Q: The target is a cyclic-phosphate processing receiver domain-containing protein from Mycobacteriales.

Target sequence: MKLFVDDERPAPPGWTLVKTAAAALAVMNGIRLSGTVLDTLSLDHDLGTSIATYEDETTRPIMMWMCEHDWWPHQLYVHTANPWGQDWLVGMARRYAPAGTLRGYGSNFWGTCTVDDIERHSA

Starting antibody Fv, with heavy (H:) and light (L:) chains each numbered sequentially: VH: DVQLVESGGGLVQPGGSRKLSCAASGFTFRRYYMHWVRQAPEMGLEWVAYIGYSQDDIYYGDTVKGRFTISRDNPKNTLFLQMTSLRSEDTAMYYCARMDIRKKREIFAMDYWGQGTSVTVSS VL: NIMLTQSPSSLAVSAGERVTMSCKSTQSVFFSNNQKDYLAWYQQKPGQSPKLLIYWASTRFSGVPDRFTGSGSGTDFTLTINSVQPEDLAVYYCHQSLSLATFGGGTKLEIK

Predicted starting complex, target first:
Amino acid sequence: MKLFVDDERPAPPGWTLVKTAAAALAVMNGIRLSGTVLDTLSLDHDLGTSIATYEDETTRPIMMWMCEHDWWPHQLYVHTANPWGQDWLVGMARRYAPAGTLRGYGSNFWGTCTVDDIERHSA
Amino acid sequence: DVQLVESGGGLVQPGGSRKLSCAASGFTFRRYYMHWVRQAPEMGLEWVAYIGYSQDDIYYGDTVKGRFTISRDNPKNTLFLQMTSLRSEDTAMYYCARMDIRKKREIFAMDYWGQGTSVTVSS
Amino acid sequence: NIMLTQSPSSLAVSAGERVTMSCKSTQSVFFSNNQKDYLAWYQQKPGQSPKLLIYWASTRFSGVPDRFTGSGSGTDFTLTINSVQPEDLAVYYCHQSLSLATFGGGTKLEIK
Repeated sequence: MKLFVDDERPAPPGWTLVKTAAAALAVMNGIRLSGTVLDTLSLDHDLGTSIATYEDETTRPIMMWMCEHDWWPHQLYVHTANPWGQDWLVGMARRYAPAGTLRGYGSNFWGTCTVDDIERHSA
Repeated sequence: DVQLVESGGGLVQPGGSRKLSCAASGFTFRRYYMHWVRQAPEMGLEWVAYIGYSQDDIYYGDTVKGRFTISRDNPKNTLFLQMTSLRSEDTAMYYCARMDIRKKREIFAMDYWGQGTSVTVSS
Repeated sequence: NIMLTQSPSSLAVSAGERVTMSCKSTQSVFFSNNQKDYLAWYQQKPGQSPKLLIYWASTRFSGVPDRFTGSGSGTDFTLTINSVQPEDLAVYYCHQSLSLATFGGGTKLEIK
């Protein structure tokens, strides 16, 4: 499974899209308990407002969960336009994930167009 | 109707401690990154610290790292700065300020500031 | 750490004149992921708190008069006031938010 966590951007072809940290954790914990492996995970940082809690959410709880359980995908990517969010997620992965887990970061490595890029190009 | 009101300043001896507060109103406090910025007499602005939505998104300026602790109480709409091991060079006006980094709203700048509270470190 | 240097440190002009001031960073404040420069300008009038003027190098904040213009990219930025008014007496600060936060030393604008 290739899991794409983003509240706005479409997932790449062949990926599973989830829009919340809770949904991502439910999928990931199901994989962990079944003893199977998450092939690829790509994280945005900012996920907008949760309809369940009315709080603004990020993917930081997903990273914290992976650190807490010492459970990682084969491949981890960070795809955010937030420089502070990128530094935090990348820093955590570099510190705690097994060597080679973090494969790339930046909003454009899944293609040439993001929601922000689309908005700029369509002006 | 946006208000940020700092308090807790005053005269303190070198090596002493002081806890500053910033009371927020007129906006959804928990949805903003919060900053402390200080200004020594007749000097420029110096960024002191910020805190994001979570406890893991805290950063300090090099001059205060290890001596100051930023925190927030979201139910009480209050930001704090615990200062310890105070030095004469910590004498300044201390401002709190908010920053919106939410997708499609983000400015990554301090769009509203309090009026400040004065801290004087003198023997 | 990204350092910001502002110049001149002070200047004095007559009302109605055009003013430019510079902010230079030791490293680019451009974030390629979203193609934006994380640079802001603030105005601090005597006895007041700073107020946001410009963000993303050139975007005026709501309510800011159009005589204030931000320009530049990467490491070199300029704030321009096209026709200075008496109420523009202030110190102007640049600020980068790409990597933590830092302020320039300020440019003091006086009106003759």

A: All structures and binding outcomes here are computed predictions, and none has been measured.

Q: Is the L:leucine 98 to phenylalanine variant a stronger or weaker binder than the starting design?

A: Neither; it is predicted to be about on par. Both side chains rest against target Pro83, and the ring finds no new partner. Leucine stays.

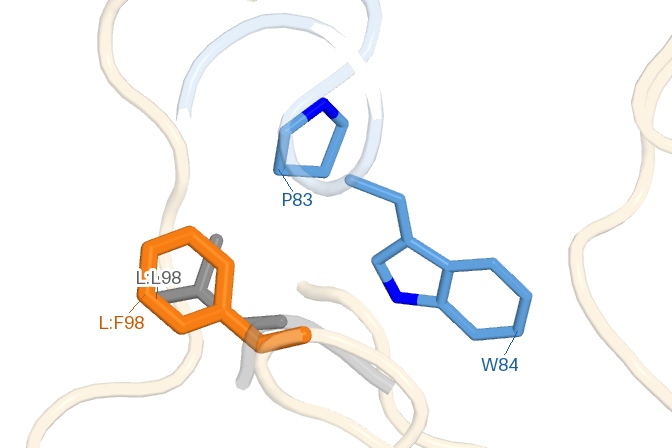
L:Leucine 98 to phenylalanine near target Pro83 and Trp84, with the old side chain gray, the new one orange and target residues blue. Each close-up shows one of several predicted models, with close polar atoms joined by dashes; the description keeps to bonds found in a majority of the models.

Q: Do H:aspartate 56 to asparagine and H:aspartate 57 to arginine enhance binding?

A: No, predicted binding falls sharply, and both are dropped. H:Asp56 only grazes the target, but H:Asp57 forms a salt bridge with target Arg60. An arginine there might repel Arg60, though the variant's pose is too uncertain to interpret and neither substitution is isolated.

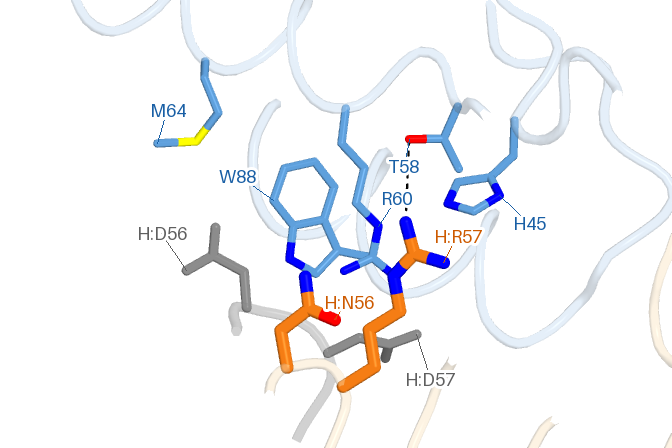
H:Aspartate 56 to asparagine and H:aspartate 57 to arginine near target Arg60, Met64 and Trp88.

Q: Are H:arginine 31 to serine and L:asparagine 33 to phenylalanine favourable or unfavourable?

A: Favourable, by prediction, and this becomes the working design. H:Ser31 replaces a salt bridge to target Asp56 with a hydrogen bond. L:Phe33 gives up hydrogen bonds to target Thr80, Gln86 and Ser107 but nestles among Arg9, His79, Thr80, Ala81, Gly106, Phe109 and Val115. Burying the ring plausibly helps, though the substitutions share the credit.

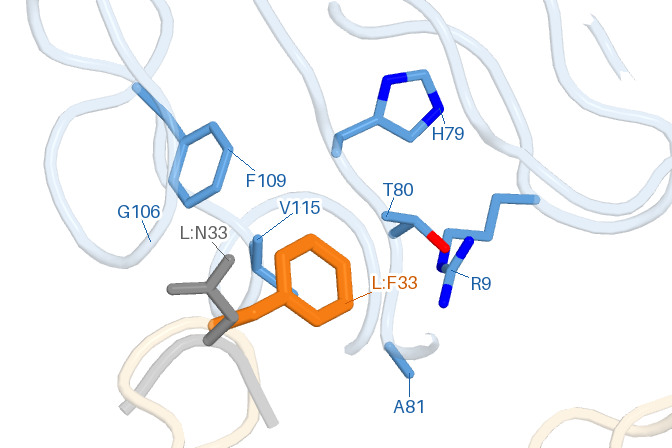
L:Asparagine 33 to phenylalanine among target Arg9, His79, Ala81 and Phe109.

Q: Is H:lysine 104 to isoleucine deleterious to binding?

A: No, it is predicted to be neutral. Either side chain lies against target Glu8, suggesting that the positive charge adds little here. Lysine stays.

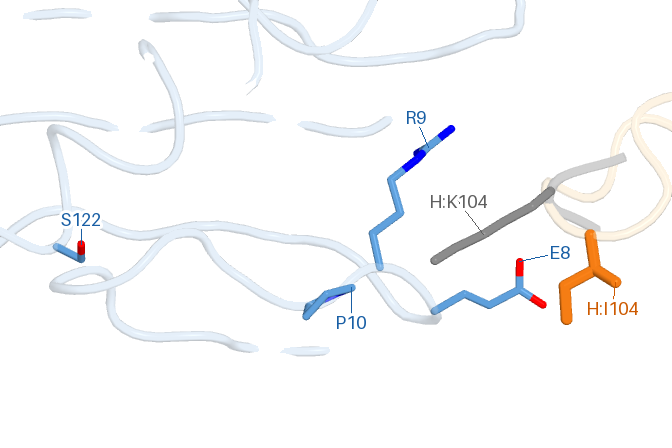
H:Lysine 104 to isoleucine near target Glu8, Arg9 and Pro10.

Q: Would H:tyrosine 50 to tryptophan, H:tyrosine 53 to arginine, L:serine 32 to arginine and L:serine 99 to threonine together be expected to raise or lower binding?

A: Lower it, most likely, so none is kept. H:Arg53 trades contact with target Asp56 and Thr58 for a salt bridge to Asp46, while H:Tyr33 loses its hydrogen bond to that aspartate. H:Trp50 still meets target Trp84, but H:His35 no longer does. L:Arg32 hydrogen-bonds to target His121, and L:Thr99 makes no lasting contact. The new bonds may not repay the disturbed neighbours.

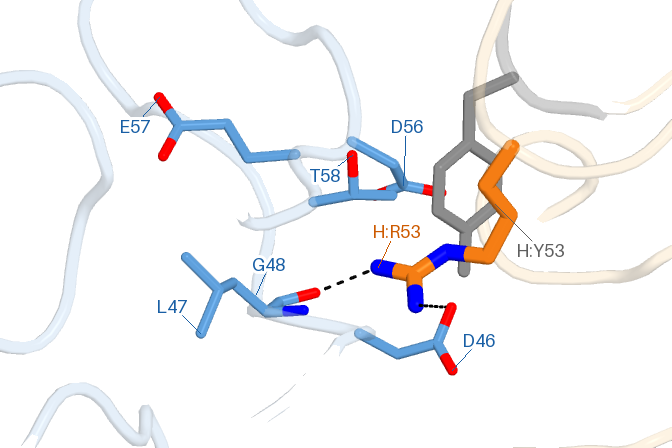
H:Tyrosine 53 to arginine near target Asp46, Leu47, Asp56 and Thr58.

Q: Do L:phenylalanine 31 to proline and L:phenylalanine 33 to methionine cost us anything in binding?

A: Yes, the predicted loss is large, and both phenylalanines stay. L:Phe31 covers target Ala81, Asn82, Pro83 and Gln86, whereas proline holds no steady contact. L:Met33 leaves the ring's site for target Tyr105 and His121. Together, the rings appear to anchor this loop.

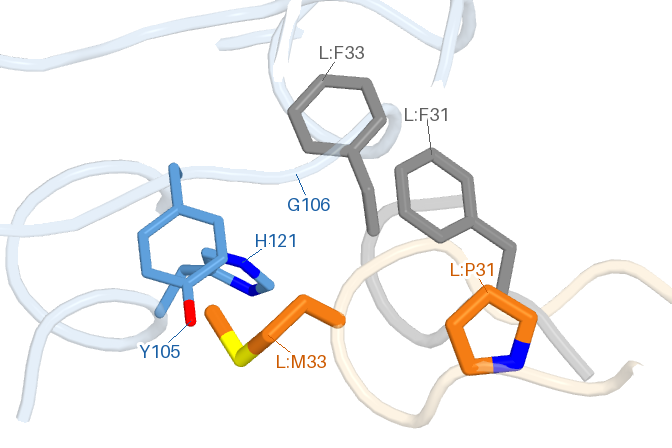
L:Phenylalanine 31 to proline and L:phenylalanine 33 to methionine near target Tyr105 and His121, with the old binder overlaid on the new pose.

Q: Is the H:aspartate 57 to lysine variant stronger or weaker than the working design?

A: Much weaker, by prediction, so it is set aside. Lysine gains a salt bridge to target Asp56 but replaces the one to Arg60 with a positive charge beside that arginine. H:Arg30 and H:Ser31 also lose hydrogen bonds. As with arginine at this position, repulsion is a plausible cause.

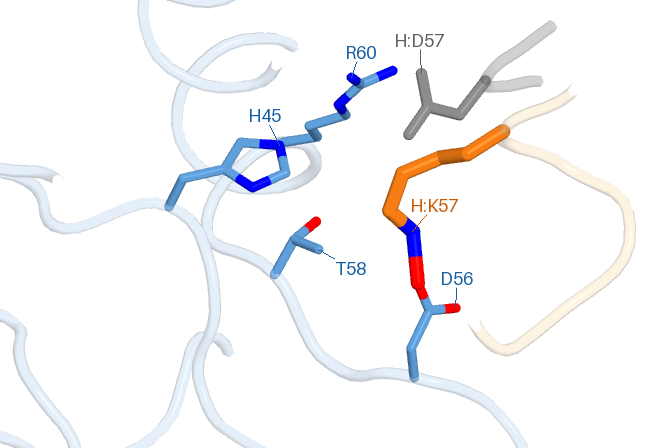
H:Aspartate 57 to lysine near target His45, Asp56, Thr58 and Arg60.

Q: Do H:isoleucine 101 to lysine, H:arginine 102 to histidine, L:serine 32 to tyrosine and L:leucine 98 to isoleucine enhance binding?

A: No, they greatly reduce predicted binding, and none is kept. H:Arg102's salt bridge to target Asp56 disappears, with histidine finding no stable partner. H:Lys101 and L:Ile98 preserve contact with target Asp46 and Pro83 respectively, while L:Tyr32 reaches Cys113 and His121. The lost bridge is one suspect, but the effects cannot be separated.

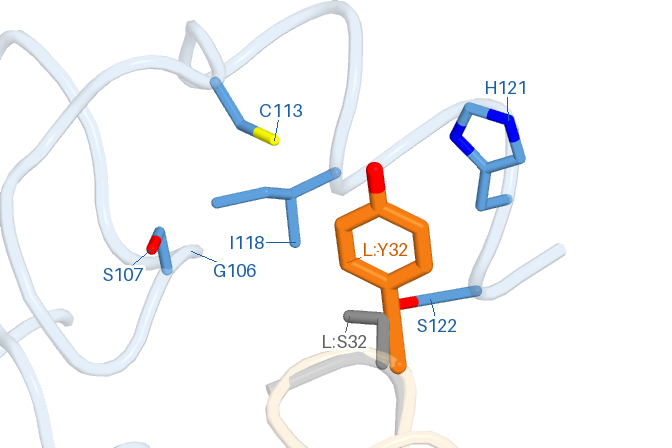
L:Serine 32 to tyrosine near target Ser107, Cys113 and His121.

Q: Are H:lysine 103 to histidine and H:lysine 104 to arginine favourable or unfavourable?

A: Favourable in the model, and both join the working design. H:Lys103 only brushes target Glu8 at this stage, whereas histidine hydrogen-bonds to it and lies against both Glu8 and Arg9. H:Arg104 keeps its contact with Glu8. A largely uncharged ring may suit this pair of opposite charges.

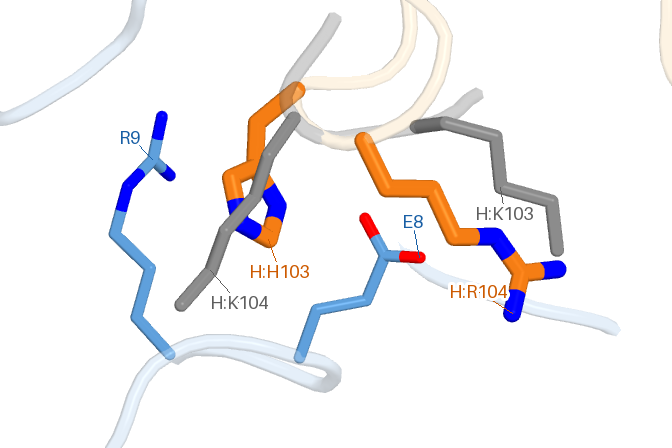
H:Lysine 103 to histidine and H:lysine 104 to arginine at target Glu8 and Arg9, with the old binder overlaid on the new pose.

Q: Are H:arginine 104 to threonine and H:phenylalanine 108 to isoleucine deleterious?

A: Yes, they are predicted to be, and both are dropped. The short threonine loses touch with target Glu8, and H:His103's hydrogen bond to it goes too. H:Ile108 touches target Trp84 instead of Asn82 and Pro83. Either loss of coverage could matter.

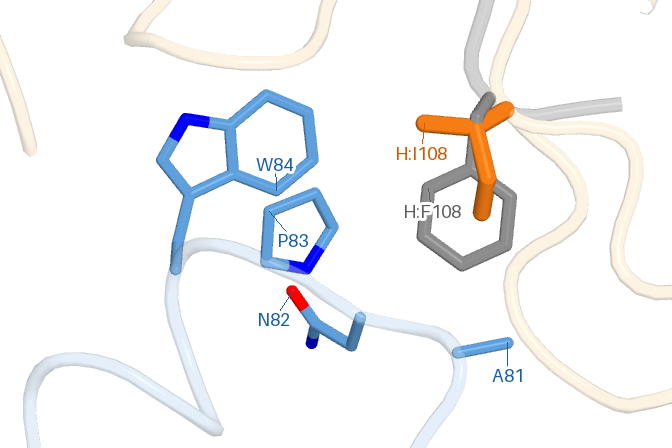
H:Phenylalanine 108 to isoleucine near target Asn82, Pro83 and Trp84.

Q: Would H:isoleucine 101 to valine, H:glutamate 106 to glutamine, L:leucine 39 to phenylalanine and L:serine 97 to glycine be expected to raise or lower binding?

A: Raise it, most likely, and all are carried forward. H:Gln106 hydrogen-bonds to the backbone of target Ala81, which glutamate only skims; an amide can donate to a backbone carbonyl where a carboxylate cannot. H:Val101 eases away from target Asp46, and H:Tyr53 gains a hydrogen bond there. L:Gly97 retains the backbone bond to target Trp84, and L:Leu98 adds another. Position L:39 stays out of contact. No single substitution can claim the gain.

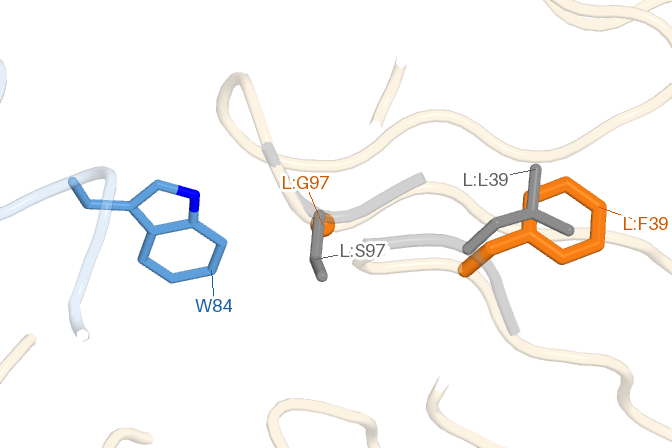
L:Serine 97 to glycine and L:leucine 39 to phenylalanine, shown with target Trp84.

Q: Do H:methionine 99 to tyrosine and H:histidine 103 to lysine cost us anything?

A: Yes, predicted binding drops, so neither is kept. Lysine forms salt bridges with target Asp6, Asp7 and Asp44 but sits near the like-charged Arg9. H:Tyr99 maintains contact with target Trp84, while H:Phe108 loses its own and L:Leu98 loses its backbone bond. Repulsion, the cost of stripping water from charges, or crowding at Trp84 could outweigh the bridges.

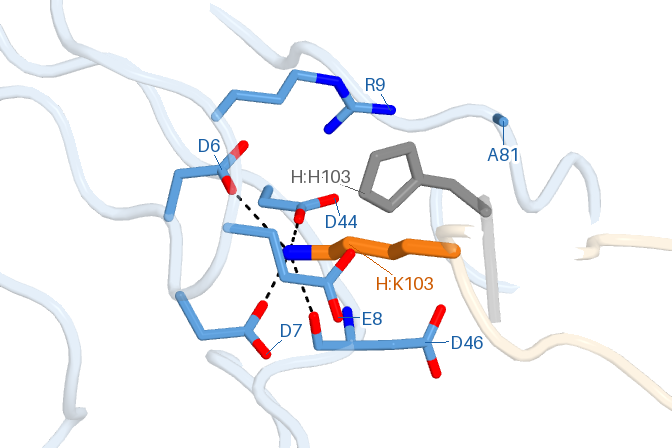
H:Histidine 103 to lysine near target Asp6, Asp7, Arg9 and Asp44.

Q: Is the H:aspartate 57 to asparagine variant stronger or weaker?

A: Stronger, by prediction, and it becomes the working design. Asparagine still lies against target Arg60, with a hydrogen bond replacing the salt bridge. Given the lysine and arginine results, this position seems to want a small polar partner with no positive charge. The contacts do not clearly explain why neutral beats negative.

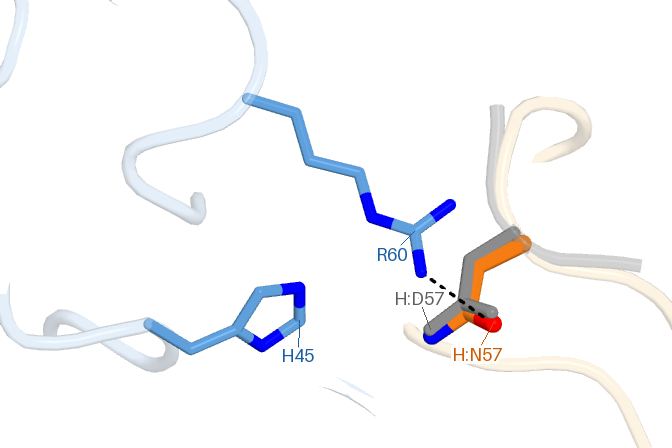
H:Aspartate 57 to asparagine near target His45 and Arg60.

Q: Does H:tyrosine 50 to tryptophan on its own enhance binding?

A: No, it sharply reduces predicted binding, and tyrosine stays. Tryptophan still touches target Trp84, but H:His35 loses that contact, as in the earlier variant carrying this substitution. H:Arg30's salt bridge to target Asp56 and H:Asn74's hydrogen bond to Glu55 also vanish. The larger ring probably crowds the site and shifts the binder.

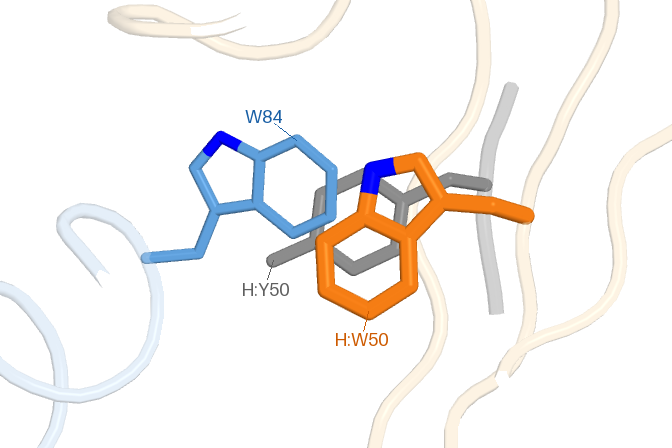
H:Tyrosine 50 to tryptophan beside target Trp84.

Q: Which design is best overall?

A: The working design that gains H:Asn57. It has a confidently modelled interface and is predicted to bind far better than the start.

Its sequence: VH: DVQLVESGGGLVQPGGSRKLSCAASGFTFRSYYMHWVRQAPEMGLEWVAYIGYSQDNIYYGDTVKGRFTISRDNPKNTLFLQMTSLRSEDTAMYYCARMDVRHRRQIFAMDYWGQGTSVTVSS VL: NIMLTQSPSSLAVSAGERVTMSCKSTQSVFFSFNQKDYFAWYQQKPGQSPKLLIYWASTRFSGVPDRFTGSGSGTDFTLTINSVQPEDLAVYYCHQGLSLATFGGGTKLEIK

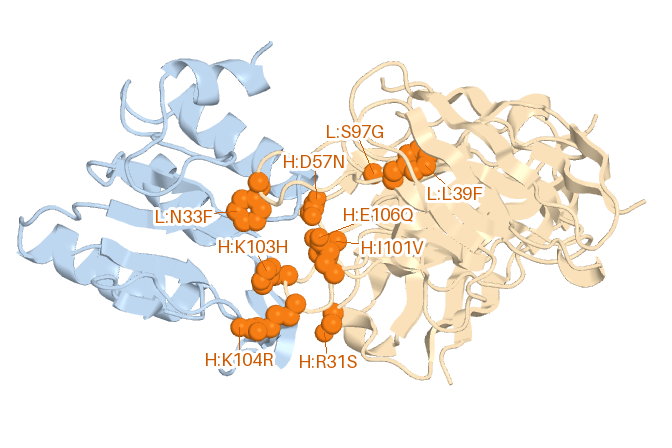
The whole final complex, with the target pale blue, the binder pale orange and side chains that differ from the start as orange spheres.

Q: What does this target want from a binder?

A: The predictions favour a snug enclosure of target Trp84 by H:Tyr33, H:His35, H:Tyr50, H:Met99 and H:Phe108. They also favour aromatic rings at L:31, over target Ala81 to Pro83, and at L:33, beside target His79 and Phe109.

Around that core, they favour uncharged hydrogen-bonding side chains: H:Asn57 at target Arg60 and, with credit shared among companion substitutions, H:Ser31 at Asp56, H:His103 at Glu8 and H:Gln106 at Ala81. H:Arg30 and H:Arg102 supply salt bridges to the target's acidic residues, while H:104 and L:98 tolerate some variation.

They argue against a positive charge at H:57, tryptophan at H:50 and removing both light-chain rings. A new salt bridge is no assurance of better predicted binding when neighbouring contacts are lost.